Q: The target is a cyclase from Chloroflexota, possibly a single domain of it: MNVKVIVSFEVEDWGHFKEKFDSFEPFRTEAGITANAHKQVGTANTVFIIGDAPSIEAFQAFSGSDAQAERMTSAGVKSAPNVVVLES

The starting nanobody, numbered sequentially along its chain, is: EVQLVESGGGLVQTGDSLRLSCAASGSNLLFSVAAWFRQAPGKQRELVARVDPLGGTKYADFAKVRFTISRDTAKQTVYLQMSSLRPEDTAVYYCAVRNWSLRYWGQGTQVTVSS

Here is the predicted structure of the unmutated complex.
Amino acid sequence: MNVKVIVSFEVEDWGHFKEKFDSFEPFRTEAGITANAHKQVGTANTVFIIGDAPSIEAFQAFSGSDAQAERMTSAGVKSAPNVVVLES
Amino acid sequence: EVQLVESGGGLVQTGDSLRLSCAASGSNLLFSVAAWFRQAPGKQRELVARVDPLGGTKYADFAKVRFTISRDTAKQTVYLQMSSLRPEDTAVYYCAVRNWSLRYWGQGTQVTVSS
């Protein structure tokens, strides 16, 4: 069952995060995930990711992988994410 | 903010069983890697067991037969069931949660196994 995913967190620098996030699109595509990153209006470094995954299990596998953890570290993520997964 | 609170430790005898609990808040175990670590006096903190978001588990060699990690995602609680306890299992046991690269620790709960 396809799901809509909304993830939010703090980063050290929005510009750096955005550049790295965009560069990692091939890894999301391989997992069947599409997503866009947005900076929250009125903040310097609060990021929202809005995306789609083919299932909650696919998102869980991708999001919980060591490779994704390393990528998010390199992108400057500095807080635990808030995660919302919705039926679509 | 992620907070982890361990409970269930104490003084037990060799051969006893004990269940440790870790209440998690500020994180969702459906999307986090949760783990138990332990640290005996004068030793490095070492992995006991971990559980990934899909429920897959991994155990240290010393724990594979005697210990079981589990979780209840509705209660946001992680458990470590320990059986056939031995004096060498004496340690402070720590709950940990990893969200991507960020790891959060509880305060620890003491387990002491007497002969």
């Amino acid at each position: 069952m396809n799901v809509k995913v909304i993830v939010s967190f703090e980063v050290e620098d929005w510009g750096h995060f955005k550049e790295k996030f965009d560069s990692f699109e091939p890894f999301r595509t391989e997992a069947g995930i599409t997503a866009n990153a947005h900076k929250q209006v009125g903040t310097a470094n609060t990021v929202f990711i809005i995306g789609d995954a083919p299932s909650i299990e696919a998102f869980q596998a991708f999001s919980g992988s060591d490779a994704q953890a390393e990528r998010m570290t390199s992108a400057g993520v500095k807080s635990a994410p808030n995660v919302v997964v919705l039926e679509s | 903010e992620v907070q982890l609170v361990e409970s269930g430790g104490g003084l037990v005898q060799t051969g006893d069983s004990l269940r440790l609990s870790c209440a998690a808040s500020g994180s969702n175990l459906l999307f986090s890697v949760a783990a138990w670590f332990r640290q005996a006096p004068g030793k490095q903190r070492e992995l006991v067991a971990r559980v990934d978001p899909l429920g897959g588990t991994k155990y240290a060699d010393f724990a594979k037969v005697r210990f079981t990690i589990s979780r209840d995602t509705a209660k946001q609680t992680v458990y470590l069931q320990m059986s056939s306890l031995r004096p060498e299992d004496t340690a402070v046991y720590y709950c940990a949660v990893r969200n991507w690269s960020l790891r959060y620790w509880g305060q620890g709960t003491q387990v002491t196994v007497s002969s």

A: All structures and binding outcomes here are computed predictions, and none has been measured.

Q: The first step combines Leu54→Phe in the binder's CDR2 with Ser101→Asp and Tyr104→Lys in CDR3. On the target, Leu54 touches Glu57, Gln60 and Ala61, Ser101 hydrogen-bonds to Thr73, and Tyr104 to the Ala80 backbone. What happens?

A: The combination is predicted to bind worse. Asp101 keeps the hydrogen bond, but Phe54 loses Glu57 and Lys104 finds no steady partner. The salt bridge from binder Arg98 to target Asp66 also disappears. No single replacement can be blamed, and the starting design remains the parent sequence.

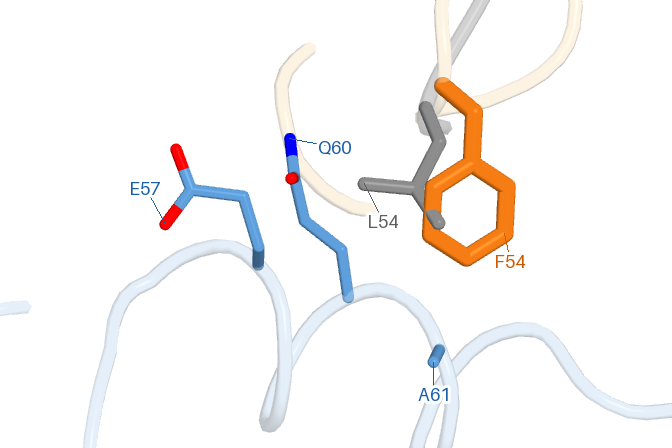
Leu54→Phe beside Glu57, Gln60 and Ala61, with the old side chain gray, the new one orange and target residues blue. The close-ups each come from a single predicted structure, whose polar contacts are dashed; only those that persist from model to model count as bonds in the text.

Q: In CDR1, Phe31 rests against the target's Ile56, Phe59, Gln60, Val83 and Val85. What does Phe31→Leu do?

A: It is expected to enhance affinity, and joins the parent sequence. Leu31 touches Phe59, Ser63 and Val83, while binder Ser27 and Asn28 gain hydrogen bonds to the backbones of target Pro81 and Val83. The smaller hydrophobic side chain may let CDR1 settle closer.

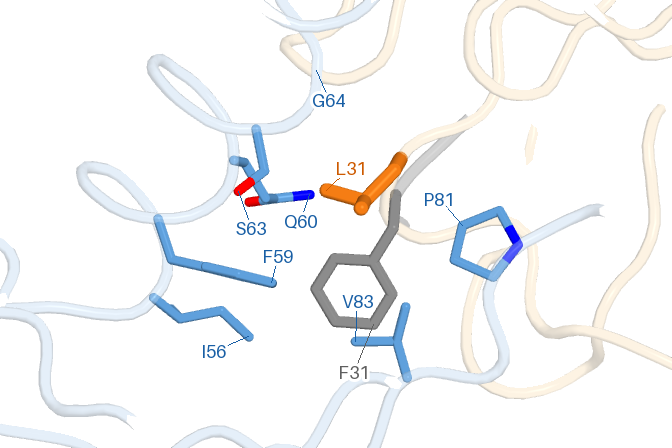
Phe31→Leu among target Phe59, Ser63 and Val83.

Q: What about Ser101→Trp, where the serine lies against Thr73 on a target helix and hydrogen-bonds to it?

A: That is predicted to bind far worse. No reliable bound arrangement emerges, so the new contacts are unknown. There is probably too little room for an indole ring.

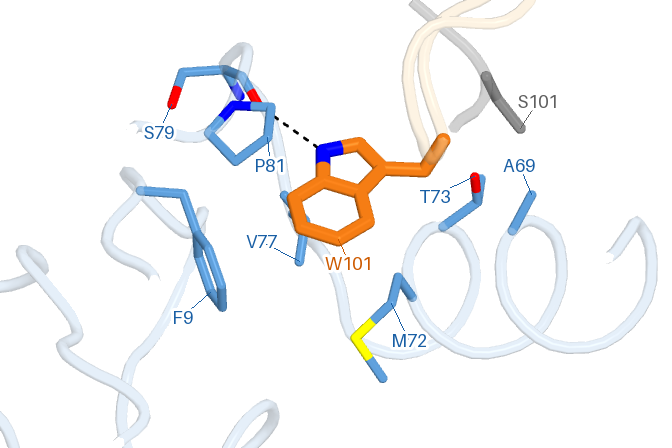
Ser101→Trp near target Ala69, Thr73 and Val77.

Q: Its neighbor Trp100 nestles among the target's Phe9, Ala69, Met72, Val77 and Pro81, and hydrogen-bonds to the Ser63 backbone. How does Trp100→Phe fare?

A: It is expected to reduce affinity. Phe100 touches the same hydrophobic residues but has no ring NH to donate to Ser63, which plausibly accounts for the loss in this setting.

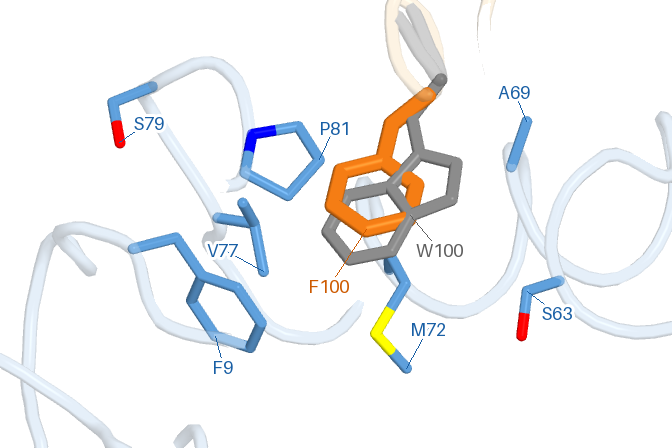
Trp100→Phe amid target Phe9, Ser63, Met72 and Pro81.

Q: Next come Leu31→Ile, Leu54→Phe and Leu102→Gln together. Leu31 meets target Phe59, Ser63 and Val83, Leu54 meets Gln60 and Ala61, and Leu102, in CDR3, meets Lys78 and Ser79. What is the result?

A: Predicted binding is much worse. Ile31 adds Pro81 and Gln102 hydrogen-bonds to the Lys78 backbone, but Phe54 keeps only Ala61, and binder Ser27 and Ser101 lose their hydrogen bonds. The gains apparently fail to offset the losses, though the replacements cannot be judged separately.

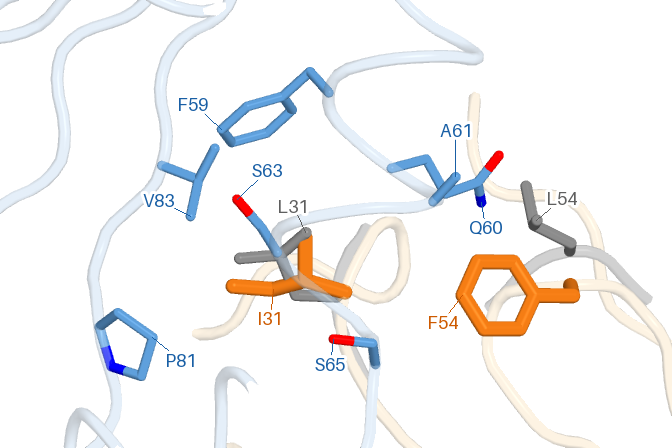
Leu31→Ile and Leu54→Phe with target Phe59, Gln60, Ala61 and Val83.

Q: Asn28 in CDR1 hydrogen-bonds to the backbone of Val83, on a target strand. What follows from Asn28→Ser?

A: Expected affinity is about the same, and the parent sequence stays. Ser28 rests against Val83 without the hydrogen bond, suggesting that this bond contributes little.

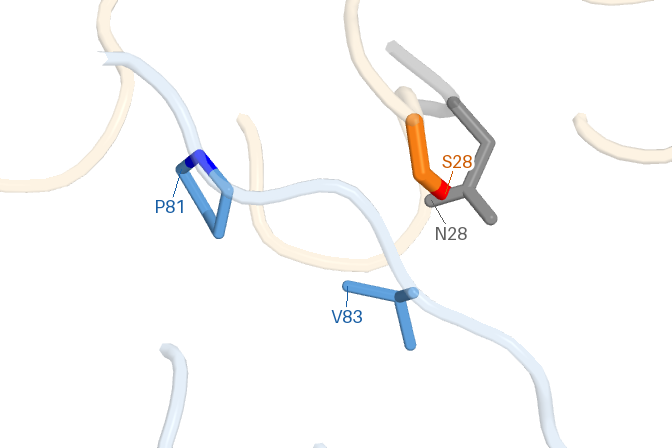
Asn28→Ser next to target Pro81 and Val83.

Q: And Leu30→Met, also in CDR1? The leucine contacts target Ile56, Phe59 and Gln60, and its backbone hydrogen-bonds to Gln60.

A: The variant is predicted to bind worse. Met30 keeps all of that and reaches Val85, but binder Leu102 loses target Lys78, and Tyr104 loses its bond to Ala80. The longer side chain may shift the binder at the expense of CDR3.

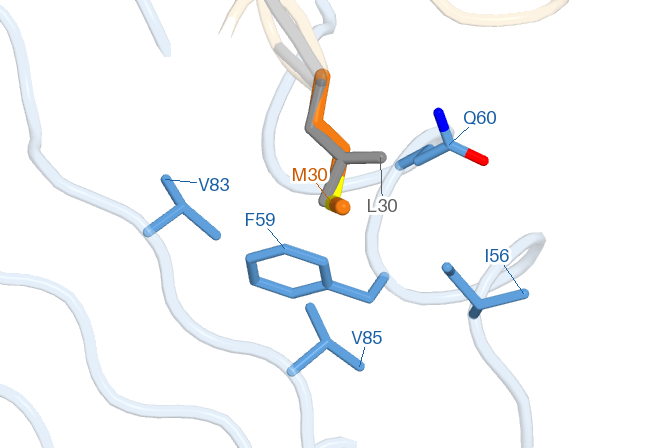
Leu30→Met against target Ile56, Phe59, Gln60 and Val85.

Q: What if Ser101, with its hydrogen bond to target Thr73, undergoes Ser101→Ile?

A: That is expected to reduce affinity. Ile101 touches Thr73 and Lys78 but has no hydroxyl for the bond. Binder Ser27 and Asn99 lose their contacts with target Pro81, and Leu102 loses Lys78, so the branched side chain may be crowding the interface.

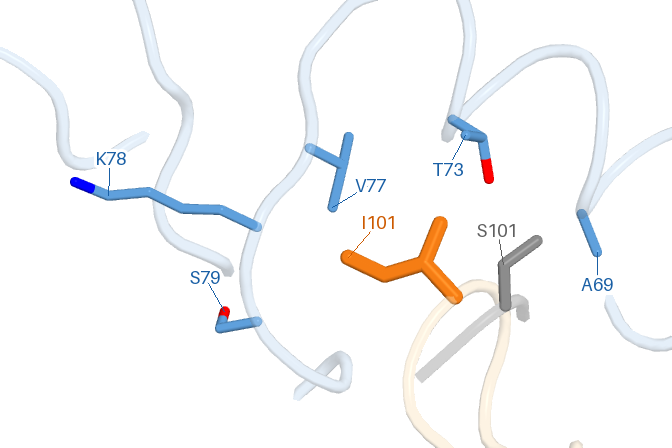
Ser101→Ile near target Thr73 and Lys78.

Q: How does Leu54→Phe do alone, given that the leucine lies on Gln60 and Ala61 of a target helix?

A: It is predicted to bind far worse. Phe54 holds only Ala61, and binder Tyr104 loses its hydrogen bond to Ala80. A flat, rigid ring seems to fit this surface poorly, which may also have hurt both earlier combinations containing it.

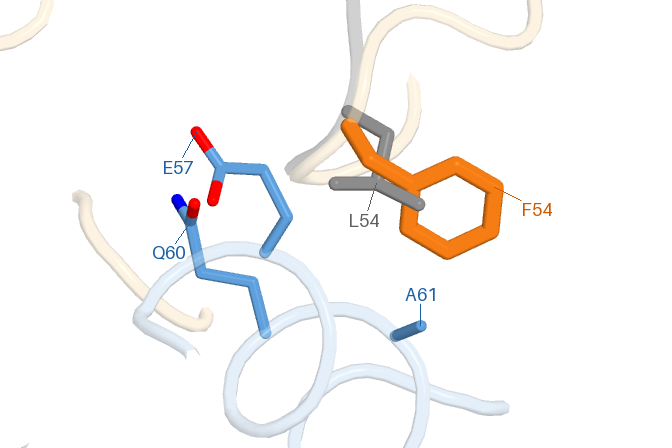
Leu54→Phe beside target Glu57, Gln60 and Ala61.

Q: What does Leu30→Ala do, at the residue covering target Ile56, Phe59 and Gln60?

A: Expected affinity drops sharply, and the binder has no dependable placement. A methyl group may leave that patch uncovered while offering nothing in return, though there are no contacts to confirm this.

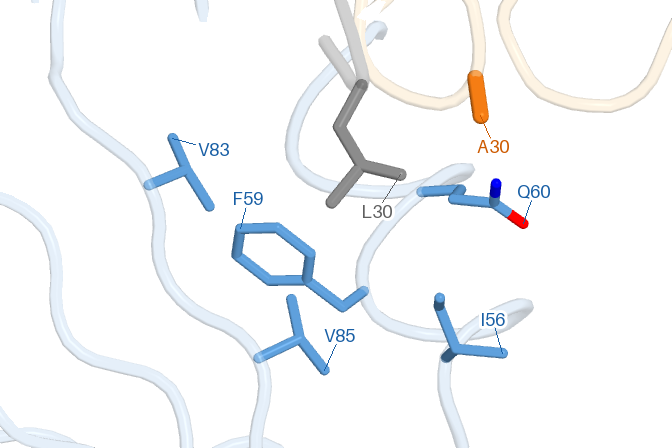
Leu30→Ala facing target Ile56, Phe59 and Gln60.

Q: And Ser101→Pro, again at the partner of target Thr73?

A: This too is predicted to bind far worse, with no trustworthy complex to inspect. Proline removes both the hydroxyl and the backbone NH, and may force CDR3 into an unsuitable shape.

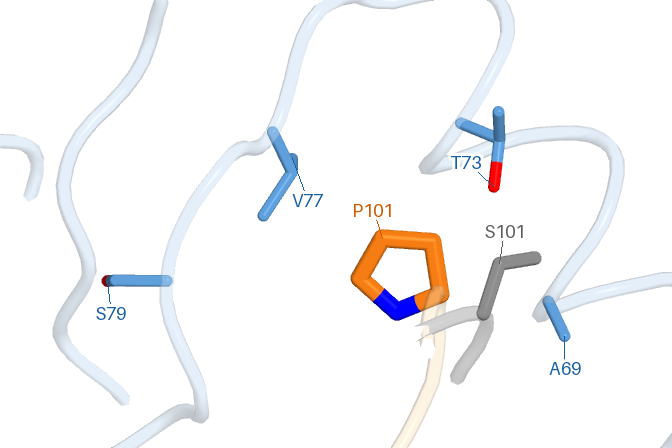
Ser101→Pro near target Ala69 and Thr73.

Q: Leu102 sits against Lys78 and Ser79 in a target loop. What comes of Leu102→Phe?

A: It is predicted to bind better and is carried into the parent sequence. Phe102 spans Val77, Lys78, Ser79 and Ala80. The broad ring probably covers enough extra surface to outweigh looser contact between binder Ser101 and Thr73, and the loss of Tyr104's hydrogen bond to Ala80.

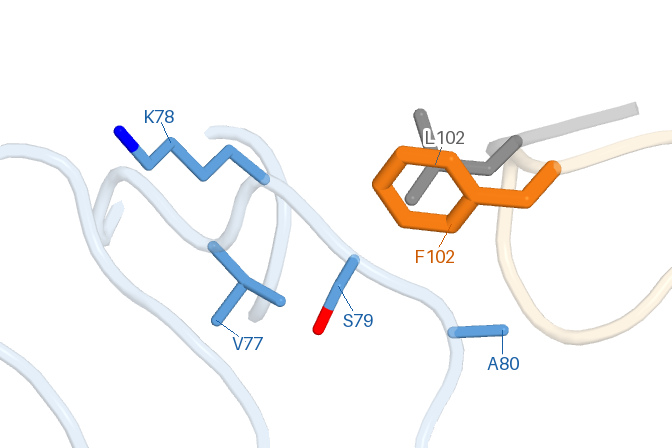
Leu102→Phe along target Val77, Lys78, Ser79 and Ala80.

Q: The next step joins Gly26→Asp in CDR1 with Phe102→Ile and Tyr104→Trp. Gly26 only grazes target Asn82, Phe102 covers Val77 through Ala80, and Tyr104 touches Ala80. How does it fare?

A: It is expected to reduce affinity greatly. Asp26 has no stable contact, Ile102 reaches only Ser79 and Ala80, and Trp104 still just touches Ala80. Binder Pro53 also loses a backbone hydrogen bond to Gln60. Reduced loop coverage is a plausible contributor, but it is not isolated.

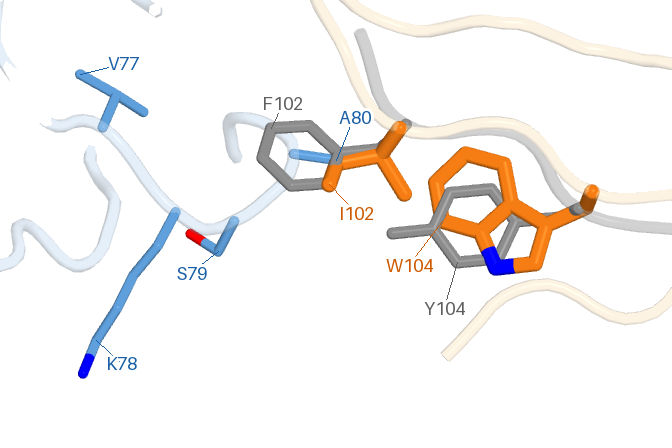
Phe102→Ile and Tyr104→Trp by target Val77 through Ala80.

Q: With Phe102 in place, what does Trp100→Phe do? The tryptophan still fills its hydrophobic pocket and bonds to the target's Ser63 backbone.

A: Here it is predicted to bind far worse. Phe100 keeps Phe9, Met72, Val77 and Pro81, but loses Ala69 and the hydrogen bond, while binder Asn99 slips off Pro81. With these neighbors, the smaller ring seems to anchor CDR3 less well.

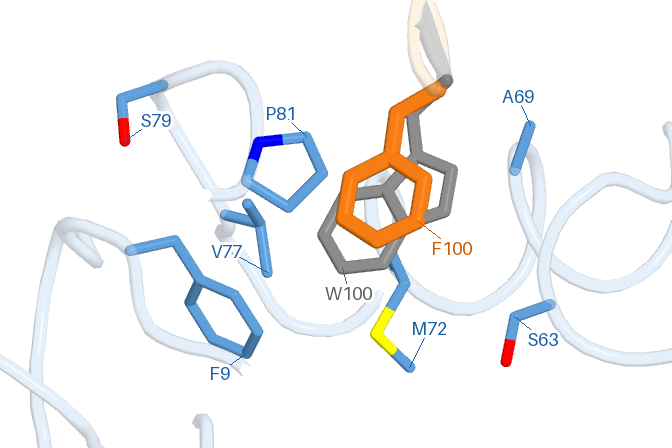
Trp100→Phe with target Phe9, Ser63, Ala69 and Met72.

Q: What about Leu30→Gln with Asn99→Tyr and Tyr104→Phe? On the target, Leu30 covers Ile56, Phe59 and Gln60, Asn99 in CDR3 touches Ala80 and Pro81, and Tyr104 touches Ala80.

A: Predicted binding is much worse. Gln30 retains only the backbone bond to Gln60, Tyr99 lies on Pro81 and Val83, and Phe104 stays on Ala80. Binder Asn28 loses its bond to Val83, and Leu31 loses Ser63 and Gly64. A flexible polar side chain may suit position 30 poorly, but the cause remains uncertain.

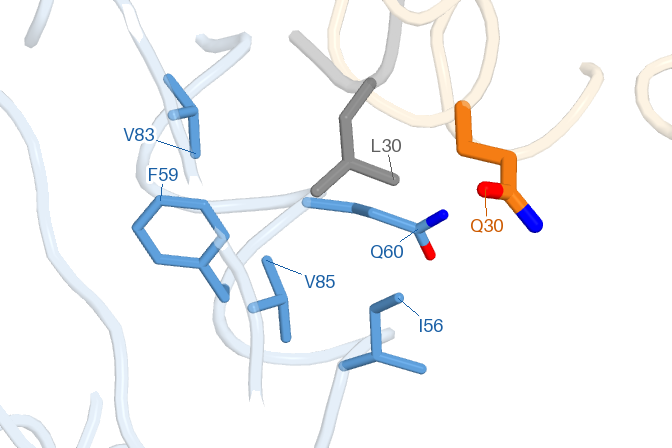
Leu30→Gln near target Ile56, Phe59 and Gln60.

Q: Arg98 in CDR3 forms a salt bridge with target Asp66. What happens with Arg98→Glu?

A: A large fall in affinity is expected. Glu98 makes no lasting contact, and binder Leu31 loses Gly64. Reversing the charge removes the attraction to Asp66 and probably introduces repulsion.

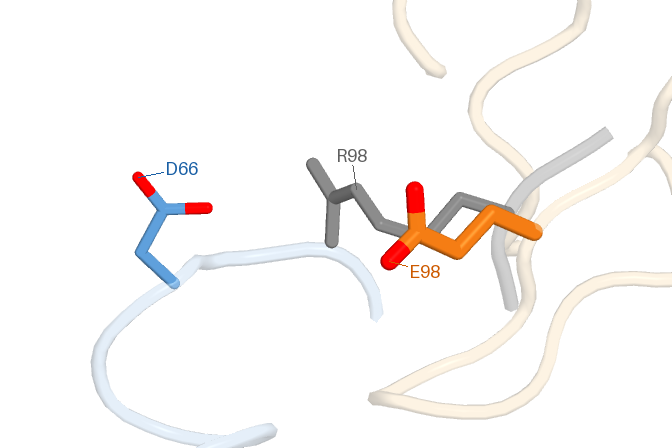
Arg98→Glu opposite target Asp66.

Q: Now take Ser27→Val, Leu30→Met and Trp100→His. Ser27 bonds to the target's Pro81 backbone, Leu30 covers Ile56, Phe59 and Gln60, and Trp100 occupies the pocket by Met72. What is the outcome?

A: The design is predicted to bind far worse and has no convincing docked position. Valine lacks serine's hydroxyl, histidine is smaller and more polar than tryptophan, and Met30 was already unfavorable alone. Any of these could contribute.

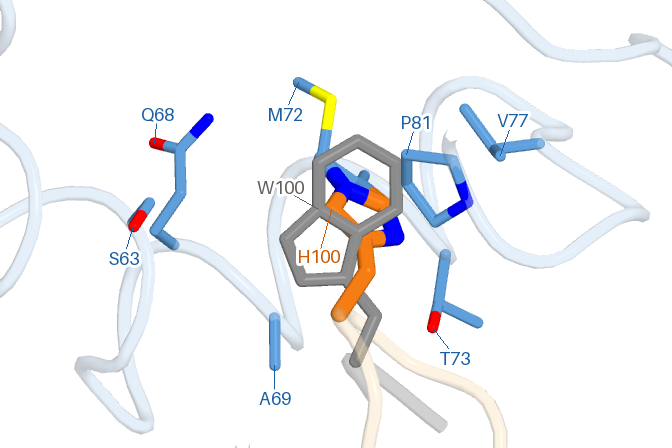
Trp100→His among target Ser63, Met72, Val77 and Pro81.

Q: And Leu30→Pro with Asn99→Tyr and Trp100→Phe? Leu30 lies on target Ile56, Phe59 and Gln60, Asn99 on Ala80 and Pro81, and Trp100 in its pocket, bonded to Ser63.

A: Together they are expected to enhance affinity, and all enter the parent sequence. Pro30 keeps only the backbone bond to Gln60. Tyr99 touches Ala80 and Pro81 and hydrogen-bonds to the Pro81 backbone, while Phe100 now meets Ser63, Met72, Pro81 and Val83. Binder Arg98 gains a bond to the Gly64 backbone, and Leu31 and Pro53 pick up Gln60, although Asn28 loses its bond and Leu31 leaves Ser63 and Gly64.

Since Phe100 was unfavorable alone, the replacements appear to depend on one another. Proline may stiffen CDR1 while the two rings reseat CDR3, but none can take the credit individually.

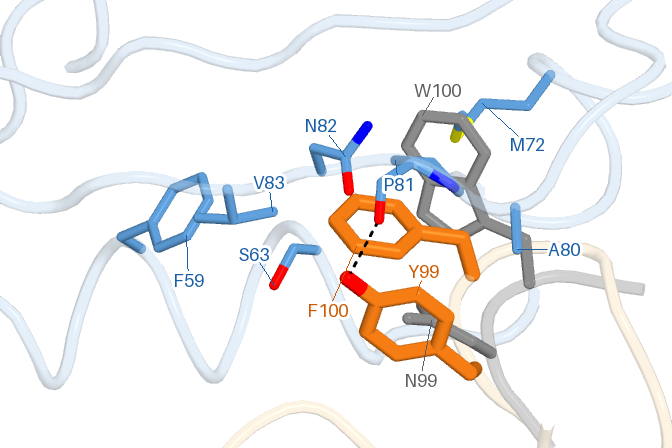
Trp100→Phe and Asn99→Tyr with target Ser63, Met72, Ala80, Pro81 and Val83.

Q: Which design is best overall?

A: The one carrying Leu30→Pro, Phe31→Leu, Asn99→Tyr, Trp100→Phe and Leu102→Phe. It is predicted to bind far better than the start, with a confidently modelled interface: EVQLVESGGGLVQTGDSLRLSCAASGSNLPLSVAAWFRQAPGKQRELVARVDPLGGTKYADFAKVRFTISRDTAKQTVYLQMSSLRPEDTAVYYCAVRYFSFRYWGQGTQVTVSS

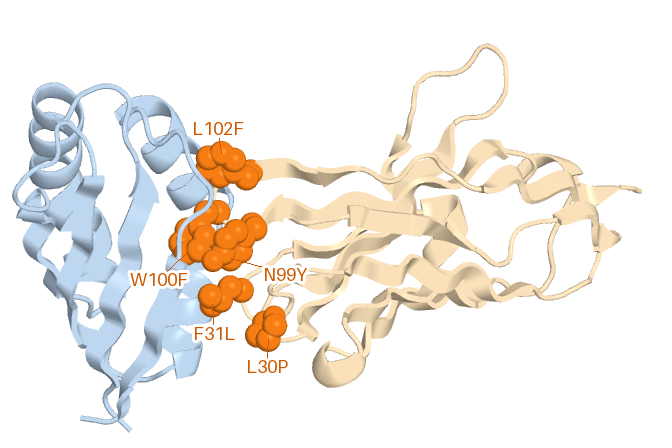
The whole final complex, target pale blue and binder pale orange, with side chains that differ from the start as orange spheres.

Q: What does this target want from a binder?

A: The predictions favor an aromatic CDR3, with a ring at binder position 100 against target Met72 and Pro81, and phenylalanine at 102 along the loop from Val77 to Pro81. Position 98 is best kept positive, facing Asp66. Position 101 favors a small serine, even though it ends up against Ala69 without its bond to Thr73. Leucine suits both position 31, over Phe59 and Val83, and position 54, along Glu57, Gln60 and Ala61.

Positions 30, 99 and 100 are best treated as a set: leucine, asparagine and tryptophan go together, while proline, tyrosine and phenylalanine are predicted to do better. Both sets keep the backbone hydrogen bond from position 30 to Gln60.

The predictions disfavor phenylalanine at 31 or 54, a negative charge at 98, bulk or proline at 101, alanine or methionine at 30, and exchanging Trp100 for phenylalanine on its own.